Interviewer: The target is the ferritin-like diiron domain-containing protein from Kutzneria, and the binder is a 92-residue minibinder.
Target sequence: MTAAEFEAKVHEHWTRAHAAAMQGQLAEVLDTVLAIQAACFLRYNRQAMALTGIGRPEFAARLREHARREIEYALRVARRLNDLGGHSEFDANALVAEEGPDGADRLDPDRVVEENRVARRVVVTTYQDILGWIGQGDPVTRHLIESILDEERST
Starting binder sequence: MSKLIKKIIKVLKKKPKSLEEVLEILLELNDLIDEAMEDEDIIELFEEVFGHDPNYVINAAYEALQDYLNGDSEKLEELIEKVEEVLEIAES

Folding the sequences together gives this model.
Amino acid sequence: MTAAEFEAKVHEHWTRAHAAAMQGQLAEVLDTVLAIQAACFLRYNRQAMALTGIGRPEFAARLREHARREIEYALRVARRLNDLGGHSEFDANALVAEEGPDGADRLDPDRVVEENRVARRVVVTTYQDILGWIGQGDPVTRHLIESILDEERST
Amino acid sequence: MSKLIKKIIKVLKKKPKSLEEVLEILLELNDLIDEAMEDEDIIELFEEVFGHDPNYVINAAYEALQDYLNGDSEKLEELIEKVEEVLEIAES
Repeated sequence: MTAAEFEAKVHEHWTRAHAAAMQGQLAEVLDTVLAIQAACFLRYNRQAMALTGIGRPEFAARLREHARREIEYALRVARRLNDLGGHSEFDANALVAEEGPDGADRLDPDRVVEENRVARRVVVTTYQDILGWIGQGDPVTRHLIESILDEERST
Repeated sequence: MSKLIKKIIKVLKKKPKSLEEVLEILLELNDLIDEAMEDEDIIELFEEVFGHDPNYVINAAYEALQDYLNGDSEKLEELIEKVEEVLEIAES
């Protein structure tokens, strides 16, 4: 057996074992992704309300566009979760409705920008960690998360 | 003005059976609320009834529809009743 043949056989066995182990946890990971998307959706909506209240309608409209995209992402993830035979968990408190330190009454556009920058970094890092965990174990879910991550980076 | 409010009520009454259907409702509702936010008369009516602009309805619907999927329709019924109050004022 050549070294290349040995490597290919080890990789094939590892990939099969990884996929089997992953199957038991993938629904829970996707439920976590849904919770992240719900939290982002709520954050953008509350920020849009606050910015409308201080006469920043164009900024508020952009935040509403971001909220809409989070719903679209969530719908795609929910469909994948359903295809995997998972239950659709819809828990508003999964990430504790912590939208940032200011709550709903803050009317400071500069804090909105900074909070979104920080939150977006956390979300992107989390998606990258999920992709690393998936590896080659589920190409369909991998492509789904990659497409969402690419959209996040282009906006 | 009353046509848009009627559409919002119709969407809220769809009785979803799954998370996918809730998300479809929220997406449709989001578009209707964006339209409502461009109408100053509608904004004033929502502020009179809810104490908030129409964007509030999105967050309230998210919570109400989640409860609805879990078997608790109370928040959703209350939300619908308040939007129906907005409609009554708009038509008076």
Every structure here is a model, and every shift in binding is a computed estimate, not a laboratory result. The first mutant pairs two swaps, L23S and Y62F. What do the old residues do?

Designer: L23, on the binder's helix 2, packs against the target's I71, A74 and L75. Y62, on helix 4, sits among the target's A38, F41, L42, F90 and A92. With both swaps in place, predicted affinity falls, so the starting design remains the baseline. S23 keeps only L75, while F62 loses just A92. A small polar serine probably fills that greasy patch poorly, but the pair doesn't separate the two effects.

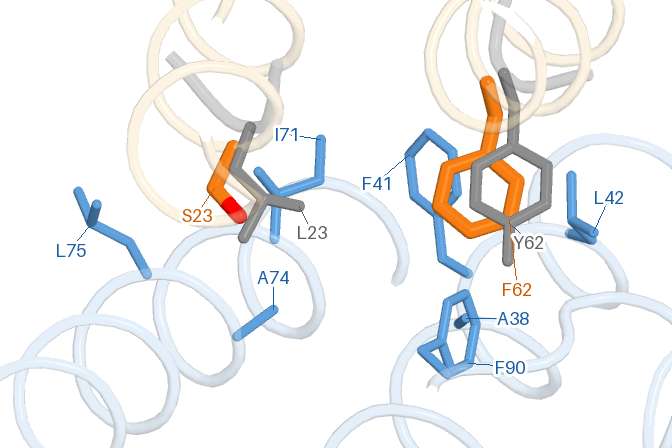
Close-up of L23S and Y62F, with the old side chains in gray, the new ones in orange and the target's A38, F41, L42, I71, A74, L75 and F90 in blue. Each close-up shows one of several predicted models, with close polar atoms joined by dashes; only those that persist from model to model count as bonds in the text.

Interviewer: Next is E20K, also on helix 2. What is at stake there?

Designer: E20 forms a salt bridge with the target's R79 and also packs on L75. The swap is predicted to diminish binding severely, and the baseline stands. K20 still lies against R79, but now a positive charge faces a positive charge. The binder's E24 loses its own salt bridge to R79 as well. Repulsion between like charges is the likely cause.

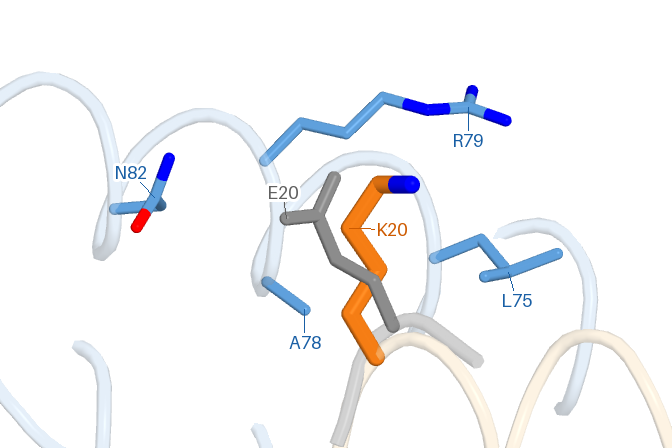
Close-up of E20K beside the target's L75, A78, R79 and N82.

Interviewer: Suppose position 20 has no charge at all: E20A, made together with D34Y?

Designer: Two acids go at once. E20 holds the target's R79, and D34, further along helix 2, makes a salt bridge with the target's R64. The modelled interaction becomes much weaker, and this mutant is dropped. A20 makes only slight contact with the target's L75 and A78, while Y34 packs on A61 and R64. Both swaps remove a negative charge that was paired with an arginine, which probably hurts, though the share owed to each is unknown.

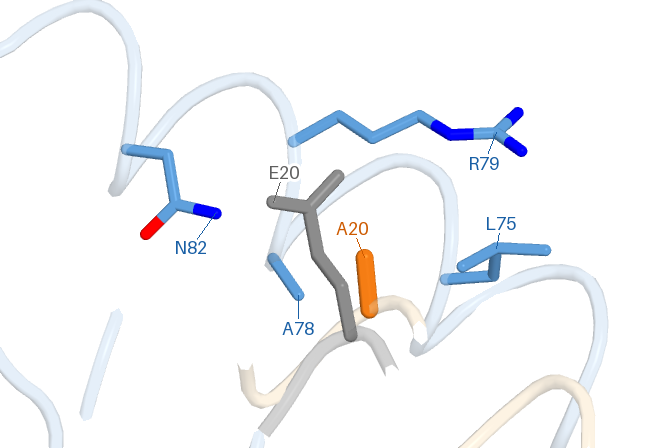
Close-up of E20A beside the target's L75, A78, R79 and N82.

Interviewer: Then L27W, a larger side chain in the middle of helix 2.

Designer: L27 rests on the target's R68, I71 and E72. Here too there is a large predicted loss of affinity, and the baseline is unchanged. Oddly, W27 keeps all three contacts and adds L75. Elsewhere, though, the binder's L19 loses the target's A78 and Y62 loses F90. Perhaps the bulky ring is too big for the space and disturbs its neighbours, but the contact list alone doesn't explain so large a drop.

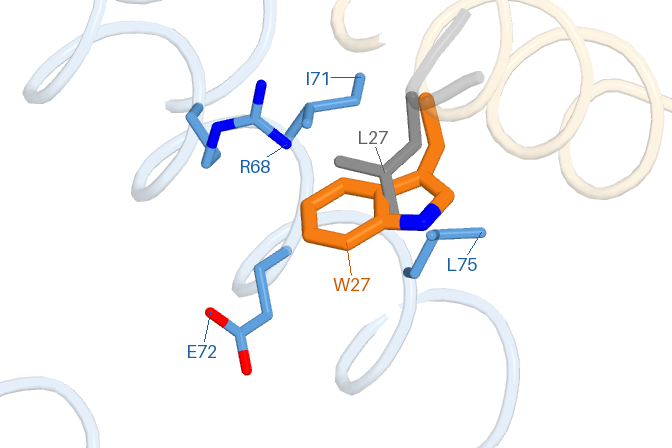
Close-up of L27W beside the target's R68, I71, E72 and L75.

Interviewer: N30D is a small change on the same helix. What does the asparagine do?

Designer: N30 hydrogen-bonds to the target's R64. Swapping it leaves predicted binding about level, so the baseline is kept. D30 gives up R64 and gains a salt bridge with the target's R68, while the binder's I58 loses its packing on N45. One polar contact seems to have been traded for another.

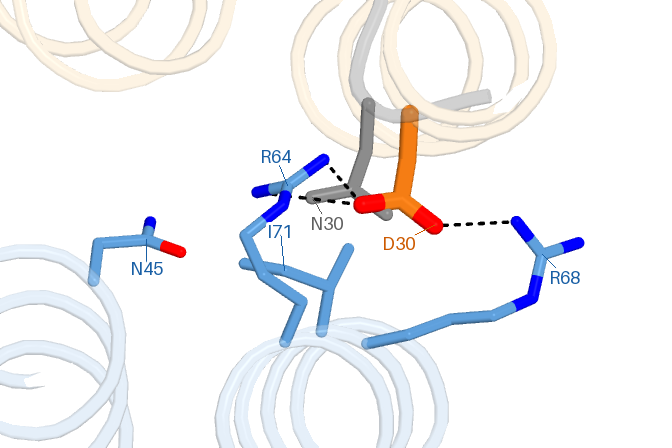
Close-up of N30D beside the target's N45, R64, R68 and I71.

Interviewer: The same position again, now N30M, combined with Q66H on helix 4?

Designer: N30 has that hydrogen bond to the target's R64. Q66 packs on the target's F90 and hydrogen-bonds to its backbone. This double mutant is predicted to boost binding, and it becomes the new baseline, carrying M30 and H66. M30 now packs on the target's F41, A67 and R68, and H66 moves over to D91. A nonpolar side chain plausibly suits the surface around F41 and A67, but the swaps came together, so neither can claim the gain.

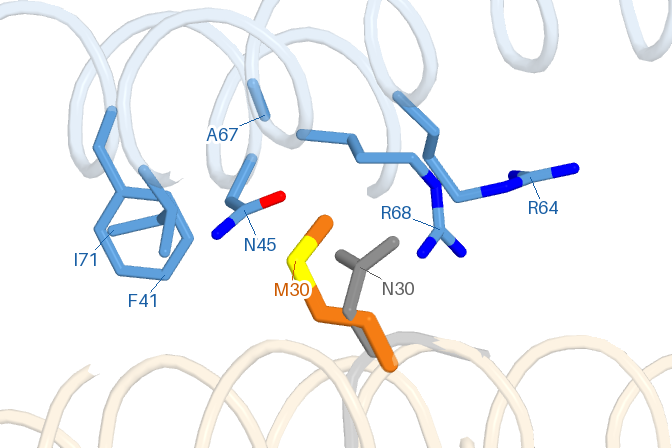
Close-up of N30M beside the target's F41, N45, R64, A67, R68 and I71.

Interviewer: On that baseline, E24W and N59Q are tried together. What do they replace?

Designer: E24, on helix 2, packs on the target's L75 and makes a salt bridge with R79. N59, on helix 4, packs on the target's L42 and N45 and hydrogen-bonds to N45. The prediction hardly moves, and the baseline carries on. W24 keeps L75 without the salt bridge, and Q59 has only loose contact with L42, N45, R46 and M49. Those losses look as if they should cost something, and the contacts don't show what makes up for them.

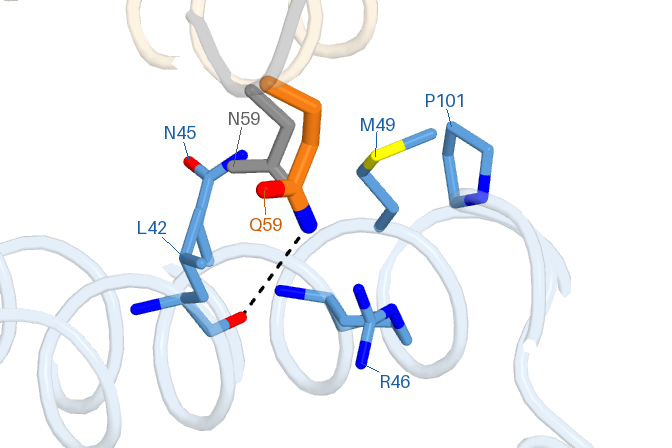
Close-up of N59Q beside the target's L42, N45, R46, M49 and P101.

Interviewer: H52V sits in a loop of the binder. Does that residue do much?

Designer: Little: H52 only grazes the target's M49. Predicted affinity is essentially unchanged, and the swap isn't kept. V52 has no lasting contact with the target, so there was probably little to lose.

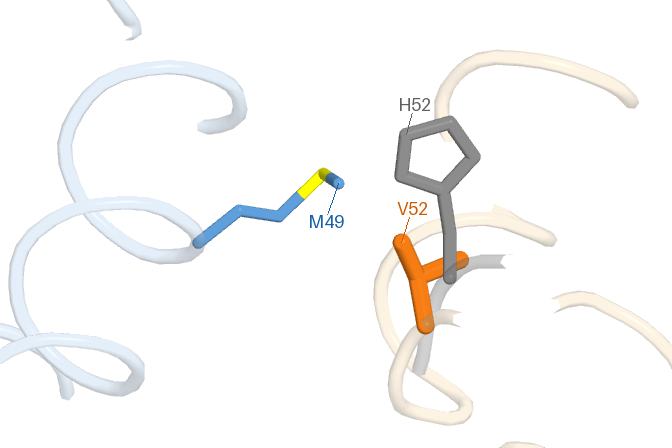
Close-up of H52V beside the target's M49.

Interviewer: Now M30Q with Y62F. What does each side chain have before the change?

Designer: M30 packs on the target's F41, A67 and R68, and Y62 on A38, F41, L42 and F90. The modelled interaction gets weaker, leaving the baseline in place. Q30 hydrogen-bonds to the backbone of the target's R64 and packs on R68, but it loses F41 and A67. F62 keeps every contact the tyrosine had and adds A92. That makes the polar glutamine the likelier problem, although the pair doesn't prove it.

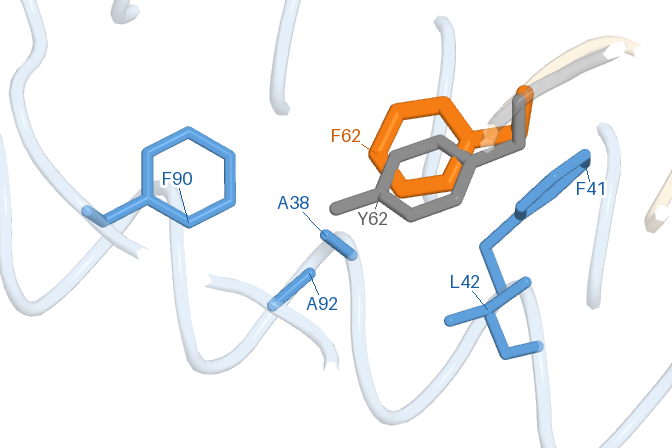
Close-up of Y62F beside the target's A38, F41, L42, F90 and A92.

Interviewer: And Y62E, by itself?

Designer: The same tyrosine, packed against the target's A38, F41, L42 and F90, gives way to a charged side chain. It is predicted to diminish binding, and Y62 stays in the baseline. E62 holds on to F41 alone. A negative charge is presumably a poor match for such a largely nonpolar pocket.

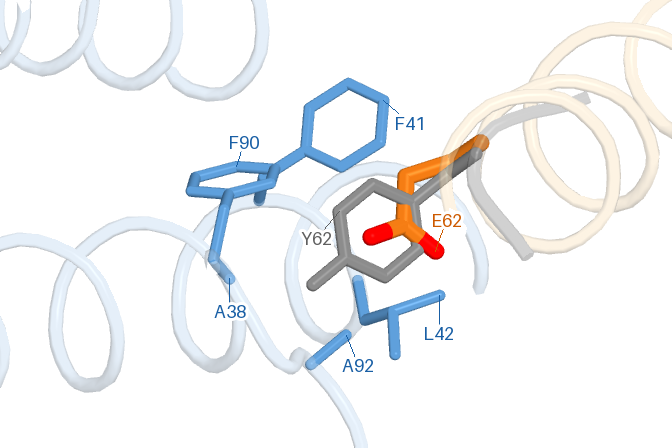
Close-up of Y62E beside the target's A38, F41, L42, F90 and A92.

Interviewer: Another helix 4 tyrosine, then: Y56F?

Designer: Y56 packs on the target's M49. Predicted binding holds steady without the hydroxyl, and the baseline isn't altered. F56 packs on M49 just as before, which suggests that the aromatic ring supplies the contact.

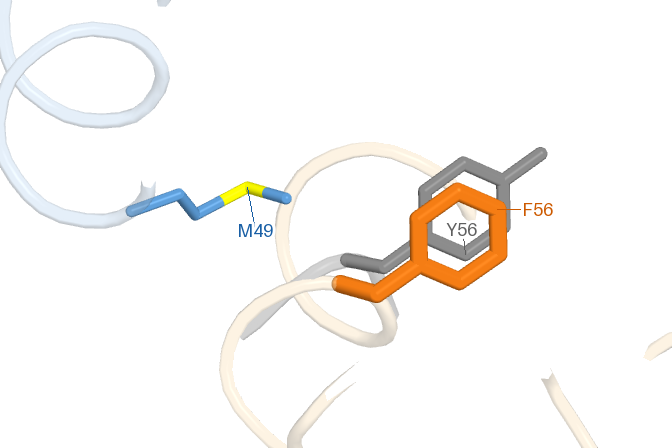
Close-up of Y56F beside the target's M49.

Interviewer: What about L26V and N55S in one mutant?

Designer: L26, on helix 2, has a faint contact with the target's I71, while N55, on helix 4, packs on M49. The two swaps together make no real difference to predicted affinity, so neither is adopted. V26 packs on the target's F41 and I71, and S55 has only weak contact with M49 and R64. The binder's N59 gains a hydrogen bond to the backbone of the target's L42, as Y62 loses A38. Small gains and losses may simply cancel.

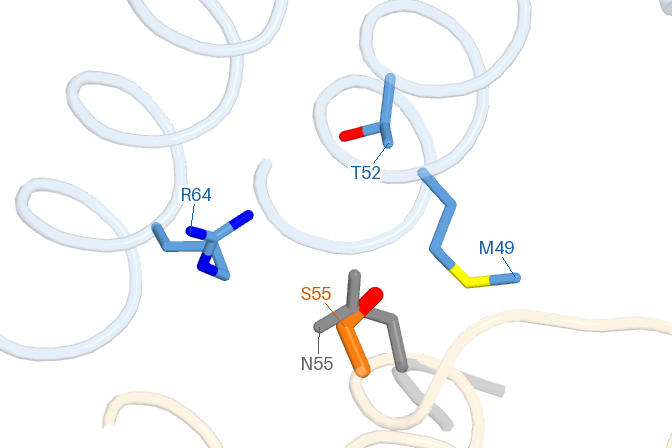
Close-up of N55S beside the target's M49, T52 and R64.

Interviewer: Back to position 30 with M30L, one nonpolar side chain for another.

Designer: M30 covers the target's F41, A67 and R68. The swap comes out roughly even in the predictions, and methionine remains in the baseline. L30 keeps F41 and R68 but gives up A67. Leucine is also nonpolar and similar in size, which probably explains why it does about as well.

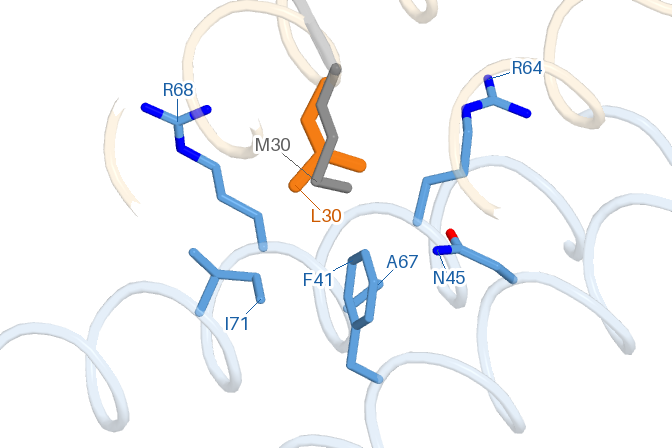
Close-up of M30L beside the target's F41, N45, R64, A67, R68 and I71.

Interviewer: L27M comes with M30N, which puts the original asparagine back. What changes?

Designer: In the baseline, L27 packs on the target's I71 and E72, and M30 on F41, A67 and R68. Predicted affinity falls for this mutant, and the baseline survives. M27 keeps I71 only, and N30 has just slight contact with F41, R64 and R68. Losing nonpolar contact at position 30 is a reasonable suspect, but L27M may contribute too.

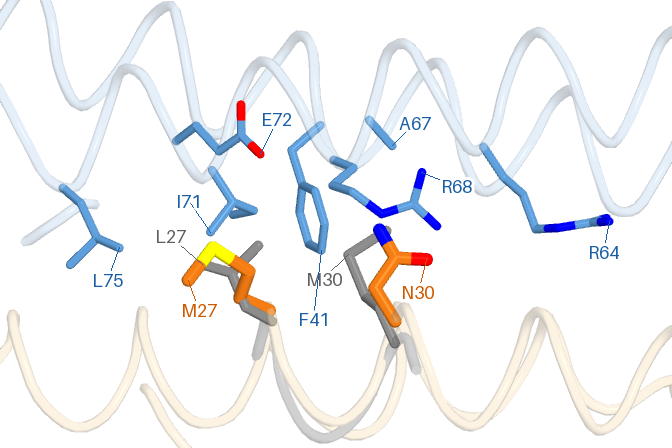
Close-up of L27M and M30N beside the target's F41, R64, A67, R68, I71, E72 and L75.

Interviewer: L23F, again with M30L?

Designer: L23 packs on the target's I71, A74 and L75, and M30 has its usual three partners. The pair is predicted to weaken binding, so the baseline goes forward untouched. F23 actually gains contacts, adding the target's L34 and A78, while L30 keeps only R68. Since M30L alone was roughly neutral, suspicion falls on L23F, perhaps because the larger ring crowds the site.

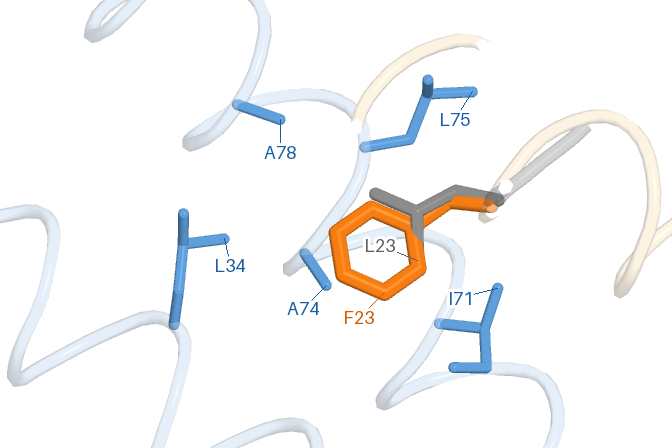
Close-up of L23F beside the target's L34, I71, A74, L75 and A78.

Interviewer: And E63I, on helix 4?

Designer: E63 has no steady contact with the target. Swapping it is predicted to boost binding, and I63 joins the baseline. The isoleucine packs on the target's A92 and V96. Nearby, the binder's H66 reaches A92 and D67 hydrogen-bonds to N93, though L19 and Y62 lose F90. A nonpolar side chain beside A92 and V96 is the likely benefit.

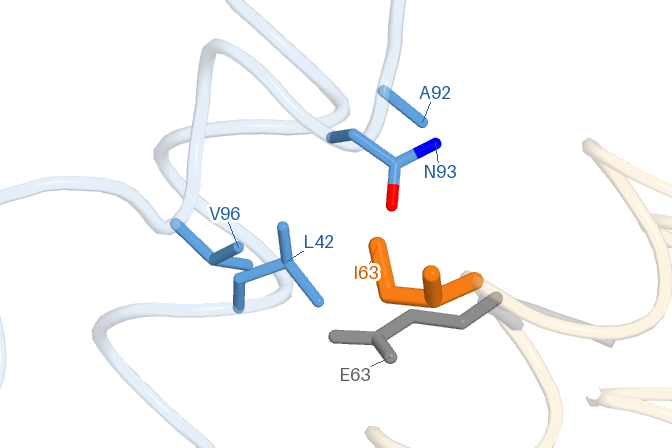
Close-up of E63I beside the target's L42, A92, N93 and V96.

Interviewer: Where does that leave the design?

Designer: That last mutant is the best overall. It carries N30M, Q66H and E63I, its modelled interface is confident, and its predicted binding is far stronger than the starting design's.
Final binder sequence: MSKLIKKIIKVLKKKPKSLEEVLEILLELMDLIDEAMEDEDIIELFEEVFGHDPNYVINAAYIALHDYLNGDSEKLEELIEKVEEVLEIAES

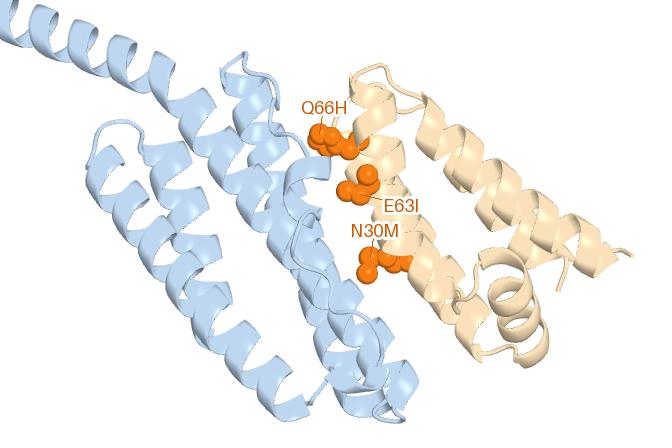
The whole final complex, with the target in pale blue, the binder in pale orange and the side chains that differ from the start as orange spheres.

Interviewer: So what does this target want from a binder?

Designer: The predictions favor two helices with different jobs. On helix 2, positions 23 and 27 want leucine against the target's I71 and its neighbours. Tryptophan at 27 is strongly disfavored, and serine or phenylalanine at 23 appears only in weaker pairs. Position 30 favors a nonpolar side chain, methionine or leucine, near F41. Polar residues there do worse in combinations, though no single swap settles it.

Around those sit acids facing the target's arginines: E20 toward R79, D31 and D34 toward R64 and R68. Lysine at 20 is the clearest thing to avoid. Losing E20 and D34 together is also costly, while E24 seems more expendable, judging from one paired mutant.

On helix 4, position 62 wants an aromatic side chain rather than a charge. Phenylalanine keeps most of tyrosine's contacts, but was never tried alone. Position 63 favors isoleucine against A92 and V96. Positions 52 and 56, at the edge near M49, tolerate the swaps tried. More contacts don't guarantee a better prediction: W27 and F23 both gain some and still come with losses.